A surface crowded with carboxylates sets a binder a chemical problem: charged groups give up their water reluctantly, and need well-placed partners in return. The site on this target, a PqqD family protein from Streptomyces, mixes such acidic side chains with aromatic rings and a few positive charges.

The target sequence, possibly one domain of the protein, was: MTEPRTVTLLTEDHGNVTIPEPSWCVGHADHRPDTYRVDLDHKGPEHRLTHDGDLLWTAFLGQAPHSTSPQARALGVFVEQGRYARTLNATELYDLAATFDAHADRLRELADQLAGLLEEEQR

The starting design was a 69-residue minibinder: SKEEIIREQMSDSMYEPPKFLRREIHKEAKKLLEQGEASGFDKEYLEEVLENLEYFDEEELFEILLKLI

Modelled complex:
């Protein structure tokens, strides 16, 4: 039988706060007790675009259930672009292209996961 | 400038802007409280900021952080 999973996290302003723990959340091992309740969040596994040691892009499922922002309260995907400025030779450019191709597949998989999770919320 | 430094740090963080700003304000306010009167800040002001961080909007948070650094 499926029971709702929860996690209890100490906050700076509201003591211990219990929130639902979604199946996609990687957990809260790095949680800091000086975190405010409004900033409690869930994060999924990171999907990183890395080329030759440089981090170019990061994406992951995210939700902050107590945020004052309706967008942050909604389940979504957080994305962040890293800085990258290099001159590449032809071989290096082909390698970068292959890296982008693989990352596009990861983003499509993540988009499919998000869409499925949102459909579950509507049922 | 301090403004430019904050904006760069905010864009490099893995946090939405209000969360980043609250974390930085908390860090700076605690540091200033530890300095006591030498910080140049009224203890009551710093404590009030810390107690009310969830109620400030992003613009207010940004301005508060600028004051503290």
């Amino acid at each position: 039988m499926t029971e709702p999973r929860t996690v209890t996290l100490l906050t700076e302003d509201h003591g211990n706060v219990t929130i639902p723990e979604p199946s996609w959340c990687v957990g809260h091992a790095d949680h800091r007790p000086d975190t405010y309740r409004v900033d409690l969040d869930h994060k999924g596994p990171e999907h990183r675009l890395t080329h030759d040691g440089d981090l170019l892009w990061t994406a992951f499922l995210g939700q902050a259930p107590h945020s004052t922002s309706p967008q942050a309260r909604a389940l979504g995907v957080f994305v962040e672009q890293g800085r990258y400025a290099r001159t590449l030779n032809a071989t290096e450019l082909y390698d970068l292209a292959a890296t982008f191709d693989a990352h596009a597949d990861r983003l499509r998989e993540l988009a499919d996961q998000l869409a499925g999770l949102l459909e579950e919320e509507q049922r | 400038s301090k403004e430019e430094i904050i904006r760069e740090q905010m864009s490099d963080s893995m946090y939405e802007p209000p969360k980043f700003l609250r974390r930085e304000i908390h860090k700076e306010a605690k540091k200033l409280l530890e300095q006591g009167e030498a910080s140049g800040f009224d203890k009551e002001y710093l404590e009030e900021v810390l107690e009310n961080l969830e109620y400030f909007d992003e613009e207010e948070l940004f301005e508060i952080l600028l004051k503290l650094i």

None of these binders was made or assayed, so every structure and binding effect is a prediction. Each round applied one mutation to the parent sequence, the best design up to that point. The starting design could not be placed on the target with confidence.

## Round 1: E28Q

E28Q, in the binder's second helix, was predicted to be neutral. Replacing the carboxylate with an amide removed a negative charge, but neither version had a reliable binding mode, and the parent sequence was kept.

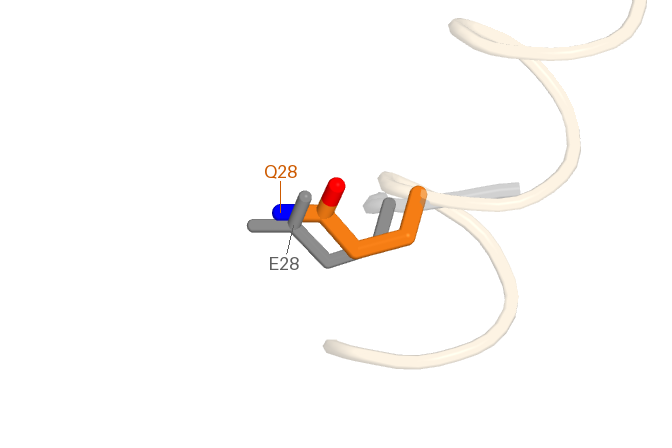
E28Q, with the old side chain in gray and the new in orange; target residues, blue in these close-ups, are too distant to be drawn here. Here and below, any dashes link polar atoms that lie close in one sampled model; only those that persist from model to model count as bonds in the text.

## Round 2: D12W

D12W was predicted to be deleterious and was discarded. It put a bulky indole in place of a small acid in a binder loop. With the complex uncertain before and after, no contact could explain the loss.

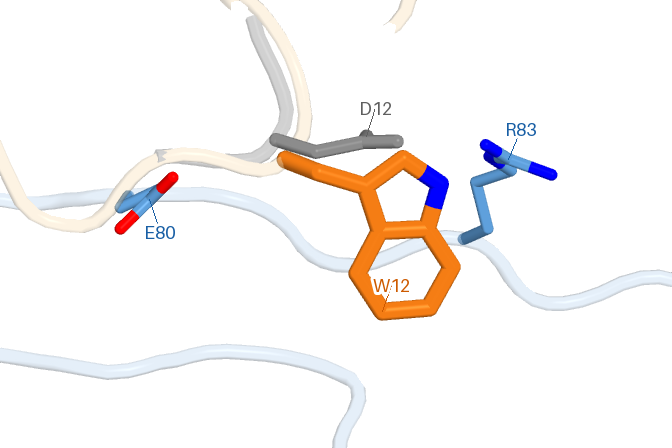
D12W with target residues E80 and R83.

## Round 3: R22Y

The prediction for R22Y, in the second helix, was deleterious, so arginine stayed. The placement remained unresolved, although giving up a positive charge could plausibly be costly against an acidic surface.

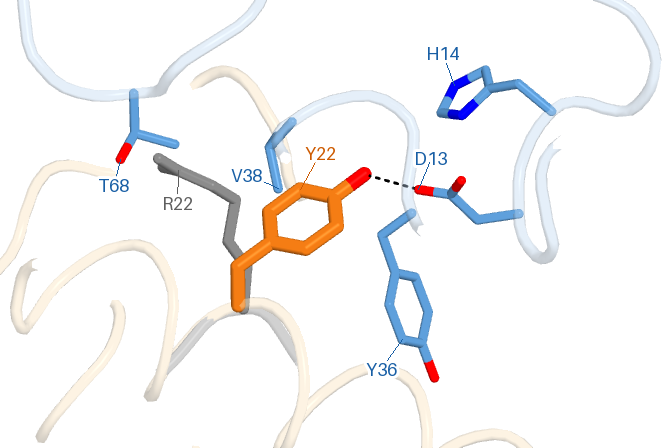
R22Y with target residues D13, H14, Y36, V38 and T68, the old binder overlaid on the new pose.

## Round 4: K19R

K19R, one helical turn earlier, was predicted to be deleterious and was dropped. It kept the charge while exchanging a compact ammonium group for a broad guanidinium. No dependable contacts were available, but charge alone evidently did not define what suited this position.

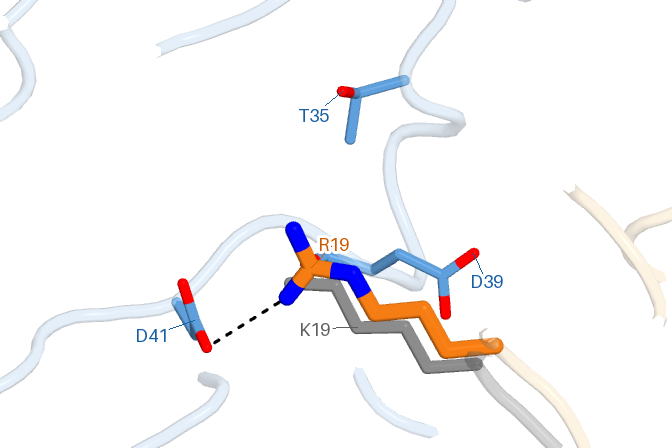
K19R with target residues T35, D39 and D41.

## Round 5: E54Q

In the binder's third helix, E54Q was predicted to be neutral. Removing an acid might have eased repulsion from the target, yet the binder still had no well-defined placement and the parent sequence stood.

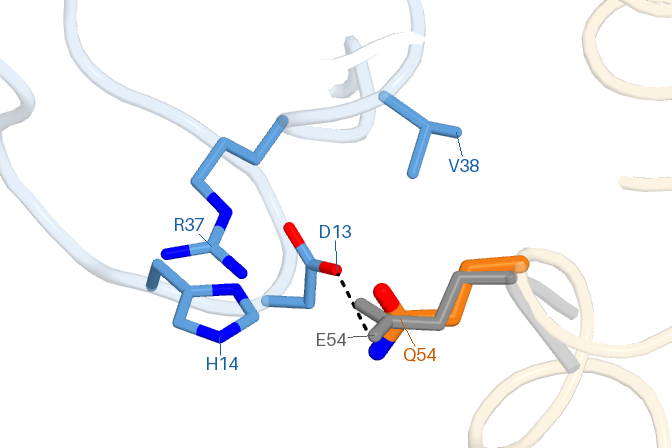
E54Q with target residues D13, H14, R37 and V38.

## Round 6: R23E

R23E, a charge reversal in the second helix, was predicted to be deleterious and was rejected. An extra carboxylate may have been unwelcome near an acidic surface, though neither model was reliable enough to show this.

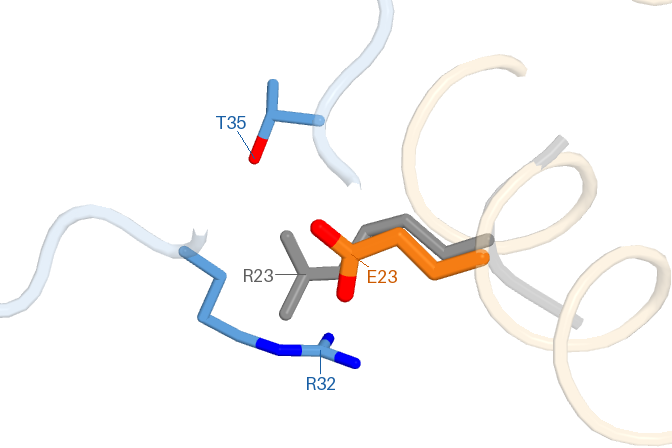
R23E with target residues R32 and T35.

## Round 7: K19N

K19N was also predicted to be deleterious, and lysine was retained. Asparagine is shorter, uncharged and less suited to a helix. The uncertain complex could not reveal which difference mattered.

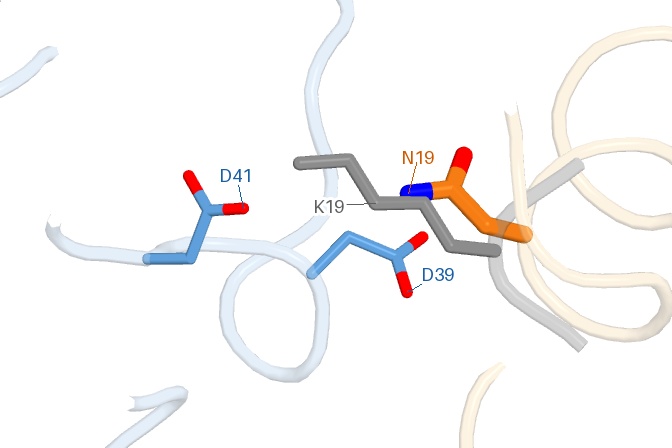
K19N with target residues D39 and D41.

## Round 8: E54D

Shortening the side chain with E54D was predicted to be neutral and was not adopted. The binding mode stayed undefined. Taken with E54Q, this suggested that neither charge nor length at binder position 54 was limiting this parent sequence.

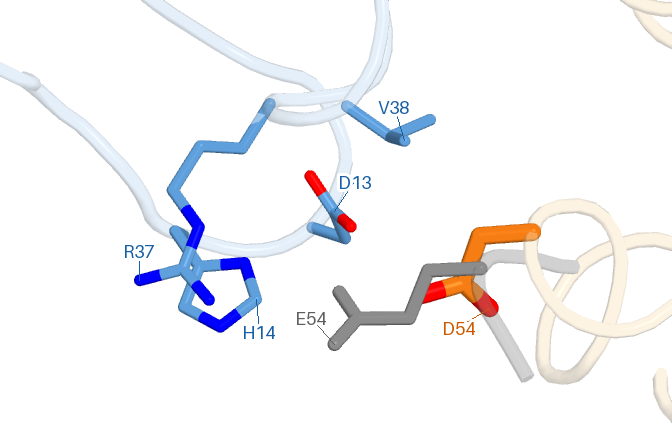
E54D with target residues D13, H14, R37 and V38.

## Round 9: K19E

K19E was predicted to be deleterious and was set aside, again without a trustworthy complex. Lysine had now outperformed a basic, a neutral and an acidic replacement, which suggested that its particular shape and its charge were useful together.

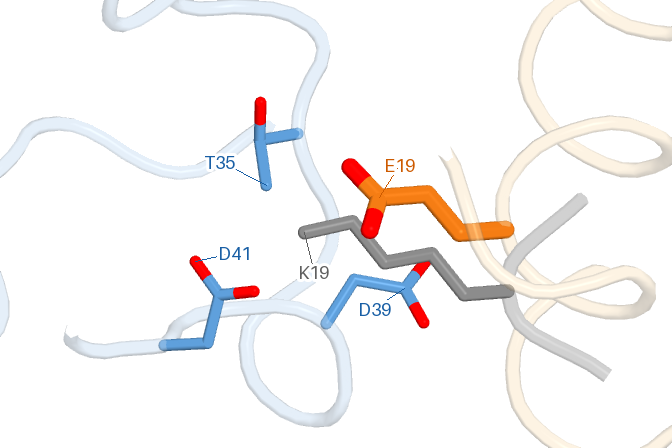
K19E with target residues T35, D39 and D41.

## Round 10: R23Y

R23Y came out neutral in the predictions, leaving the parent sequence unchanged. Tyrosine, like arginine, ends in a flat group that can stack, which may be why it was tolerated where glutamate was not. The placement was too doubtful to check that idea.

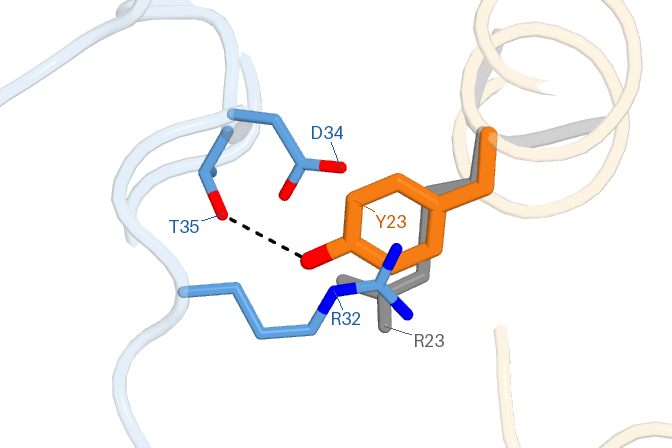
R23Y with target residues R32, D34 and T35.

## Round 11: P18V

P18V, near the start of the second helix, was predicted to be beneficial and entered the parent sequence. With proline the binder had lacked a credible placement; with valine it had one, in which V18 only grazed the target's D39.

So faint a contact was unlikely to account for the gain. Proline's ring restricts the backbone and leaves it without an amide hydrogen, so removing it may have let this stretch adopt a shape that fitted the target better.

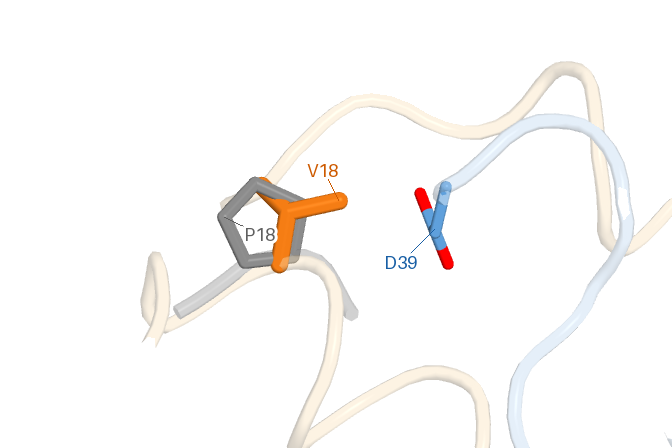
P18V with target residue D39, the old binder overlaid on the new pose.

## Round 12: R23K

R23K was predicted to be strongly deleterious and was rejected. In the parent sequence, the binder's R23 lay against the target's R32 and D34, despite sharing a positive charge with R32. With lysine, the complex could no longer be modelled with confidence.

Since the charge was conserved, shape was the likelier cause. A guanidinium spreads its charge over a plane and can stack even on another arginine, which lysine's ammonium group does poorly. That reading also fitted the earlier tolerance of tyrosine and the cost of glutamate, although those were tried on a different parent sequence.

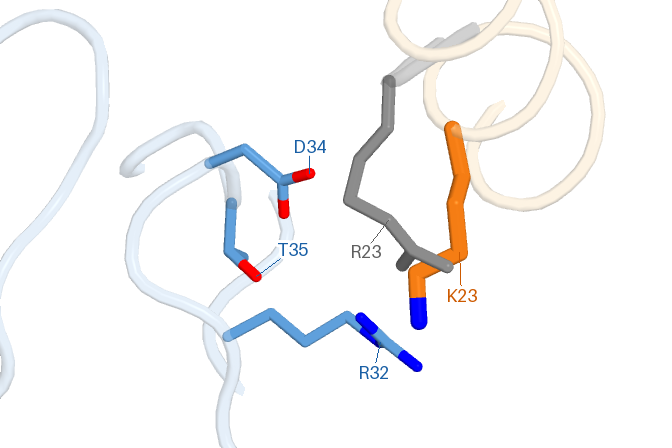
R23K with target residues R32, D34 and T35.

## Round 13: P17G

P17G was predicted to be strongly beneficial and was carried forward alongside V18. Neither proline nor glycine at this position in the second helix made lasting contact with the target. The gains appeared nearby: the binder's S13 and the backbone of its M14 formed hydrogen bonds to the target's E80, and the binder's Y15 settled against the target's K43.

Glycine permits backbone angles that proline forbids. That freedom probably allowed the preceding residues to reach the target, giving the carboxylate of E80 the hydrogen-bond donors it needed. A residue can thus shape an interface without being part of it.

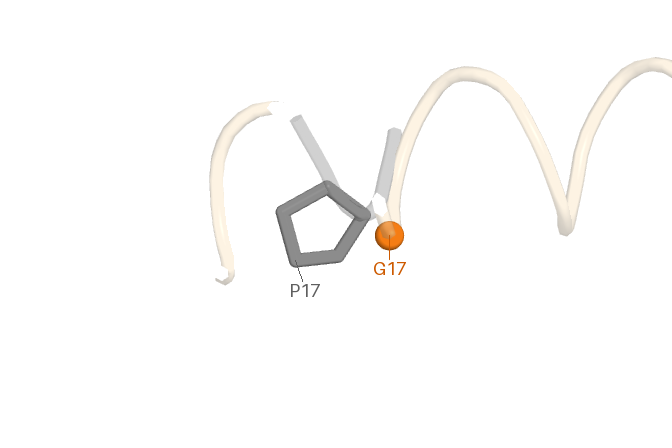
P17G, with no target residue near enough to be drawn.

## Round 14: M14K

M14K, in the second helix, was predicted to be neutral, and methionine was kept. Both residues made the same backbone hydrogen bond to the target's E80. A main-chain contact can survive a change of side chain, and the added positive charge found no salt bridge.

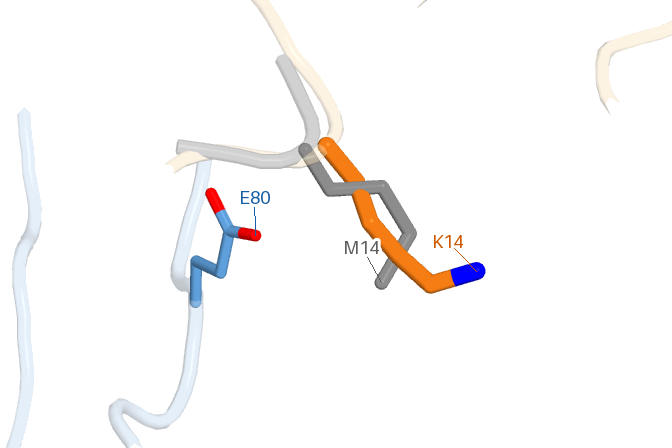
M14K with target residue E80.

## Round 15: V49T

The predicted effect of V49T was neutral, so it was not taken up. Threonine has nearly the shape of valine, with a hydroxyl in place of a methyl. At this third-helix position, neither engaged the target consistently.

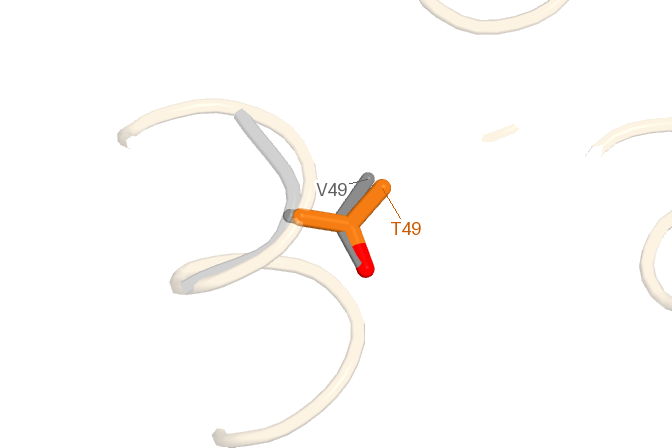
V49T, with no target residue close enough to be shown.

## Round 16: M10Y

M10Y, in a binder loop, was predicted to be neutral and was not retained. Neither side chain held a contact with the target, but the hydrogen bond from the binder's S13 to the target's E80 disappeared. That bond alone was therefore probably not the whole reason for the benefit of P17G.

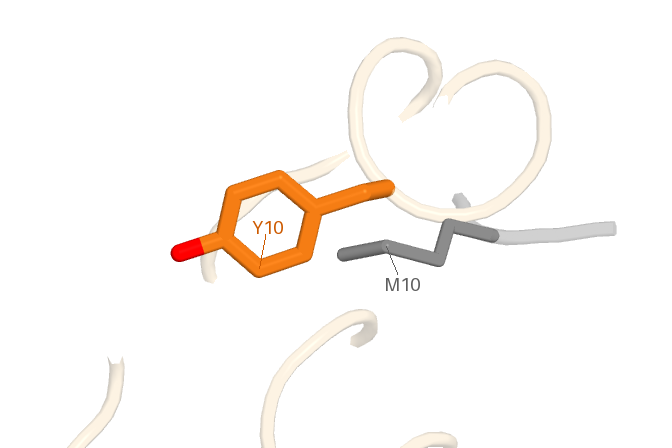
M10Y, with the old binder overlaid on the new pose and no target residue near enough to be drawn.

## Round 17: E63K

Reversing a charge in the binder's fourth helix with E63K was predicted to be neutral, and the parent sequence stayed. Neither residue had a persistent partner on the target. Extra positive charge apparently offered little without an acid to pair with.

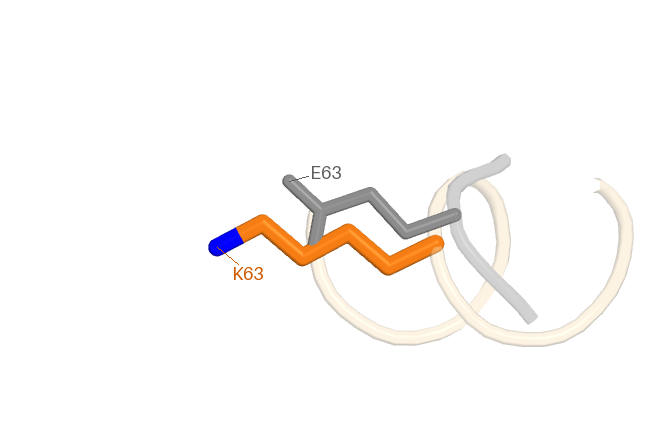
E63K, too far from the target for any of its residues to be drawn.

## Round 18: E59D

E59D, also in the fourth helix, was predicted to be neutral and was left out. It shortened an acid that made no sustained contact with the target in either form.

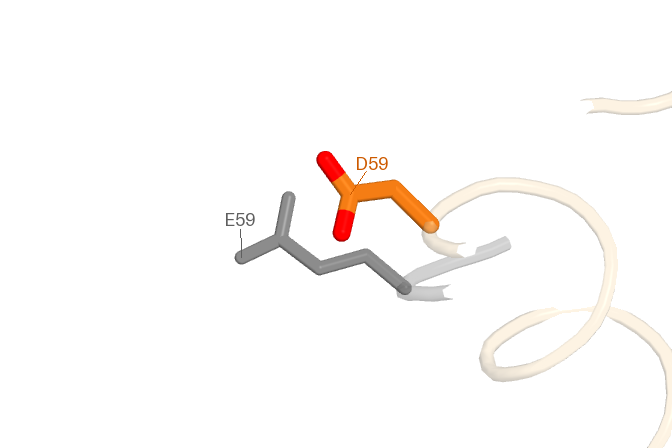
E59D, with no target residue close enough to appear.

## What the predictions favored

The best design carried P17G and P18V, had a confidently modelled interface, and was predicted to be far better than the start.

Its sequence was: SKEEIIREQMSDSMYEGVKFLRREIHKEAKKLLEQGEASGFDKEYLEEVLENLEYFDEEELFEILLKLI

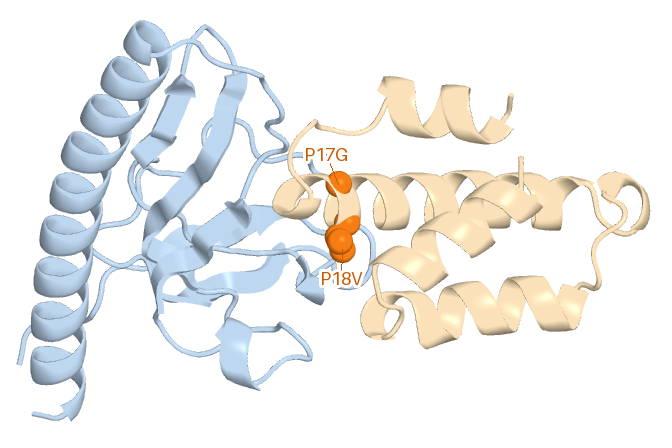
The whole final complex, with the target in pale blue, the binder in pale orange and the side chains that differ from the start as orange spheres.

The binder's second helix carried most of the modelled interface, and the predictions favored specific basic side chains there. Binder K19 formed a salt bridge with target D41 and rested on D39. Binder R22 paired with target D39 while lying across Y36 and V38. Binder R23 paired with target D34 and packed against R32 and T35. No replacement improved on these residues, and even swapping lysine and arginine at 19 or 23 was predicted to be deleterious.

Rings that could both pack and form hydrogen bonds flanked them. Binder Y15 bonded to target D41 and nestled against K43, F60 and F78, while binder H26 bonded to and packed on target E12 and Y36. Binder E16 formed a salt bridge with target K43, though close to the like charge of D41. From the third helix, binder L53, E54 and Y55 touched target Y36, V38 and T68 respectively, with E54 near the acidic target residue D13. Of these binder positions only 54 was varied, so the others' roles rested on the model alone.

Above all, the predictions favored glycine at binder position 17 and valine at 18, with S13 and the backbone at 14 positioned to hydrogen-bond to target E80. They argued against proline at 17 or 18, tryptophan at 12, tyrosine at 22 and glutamate at 19 or 23, and offered no reward for the changes tried away from the interface.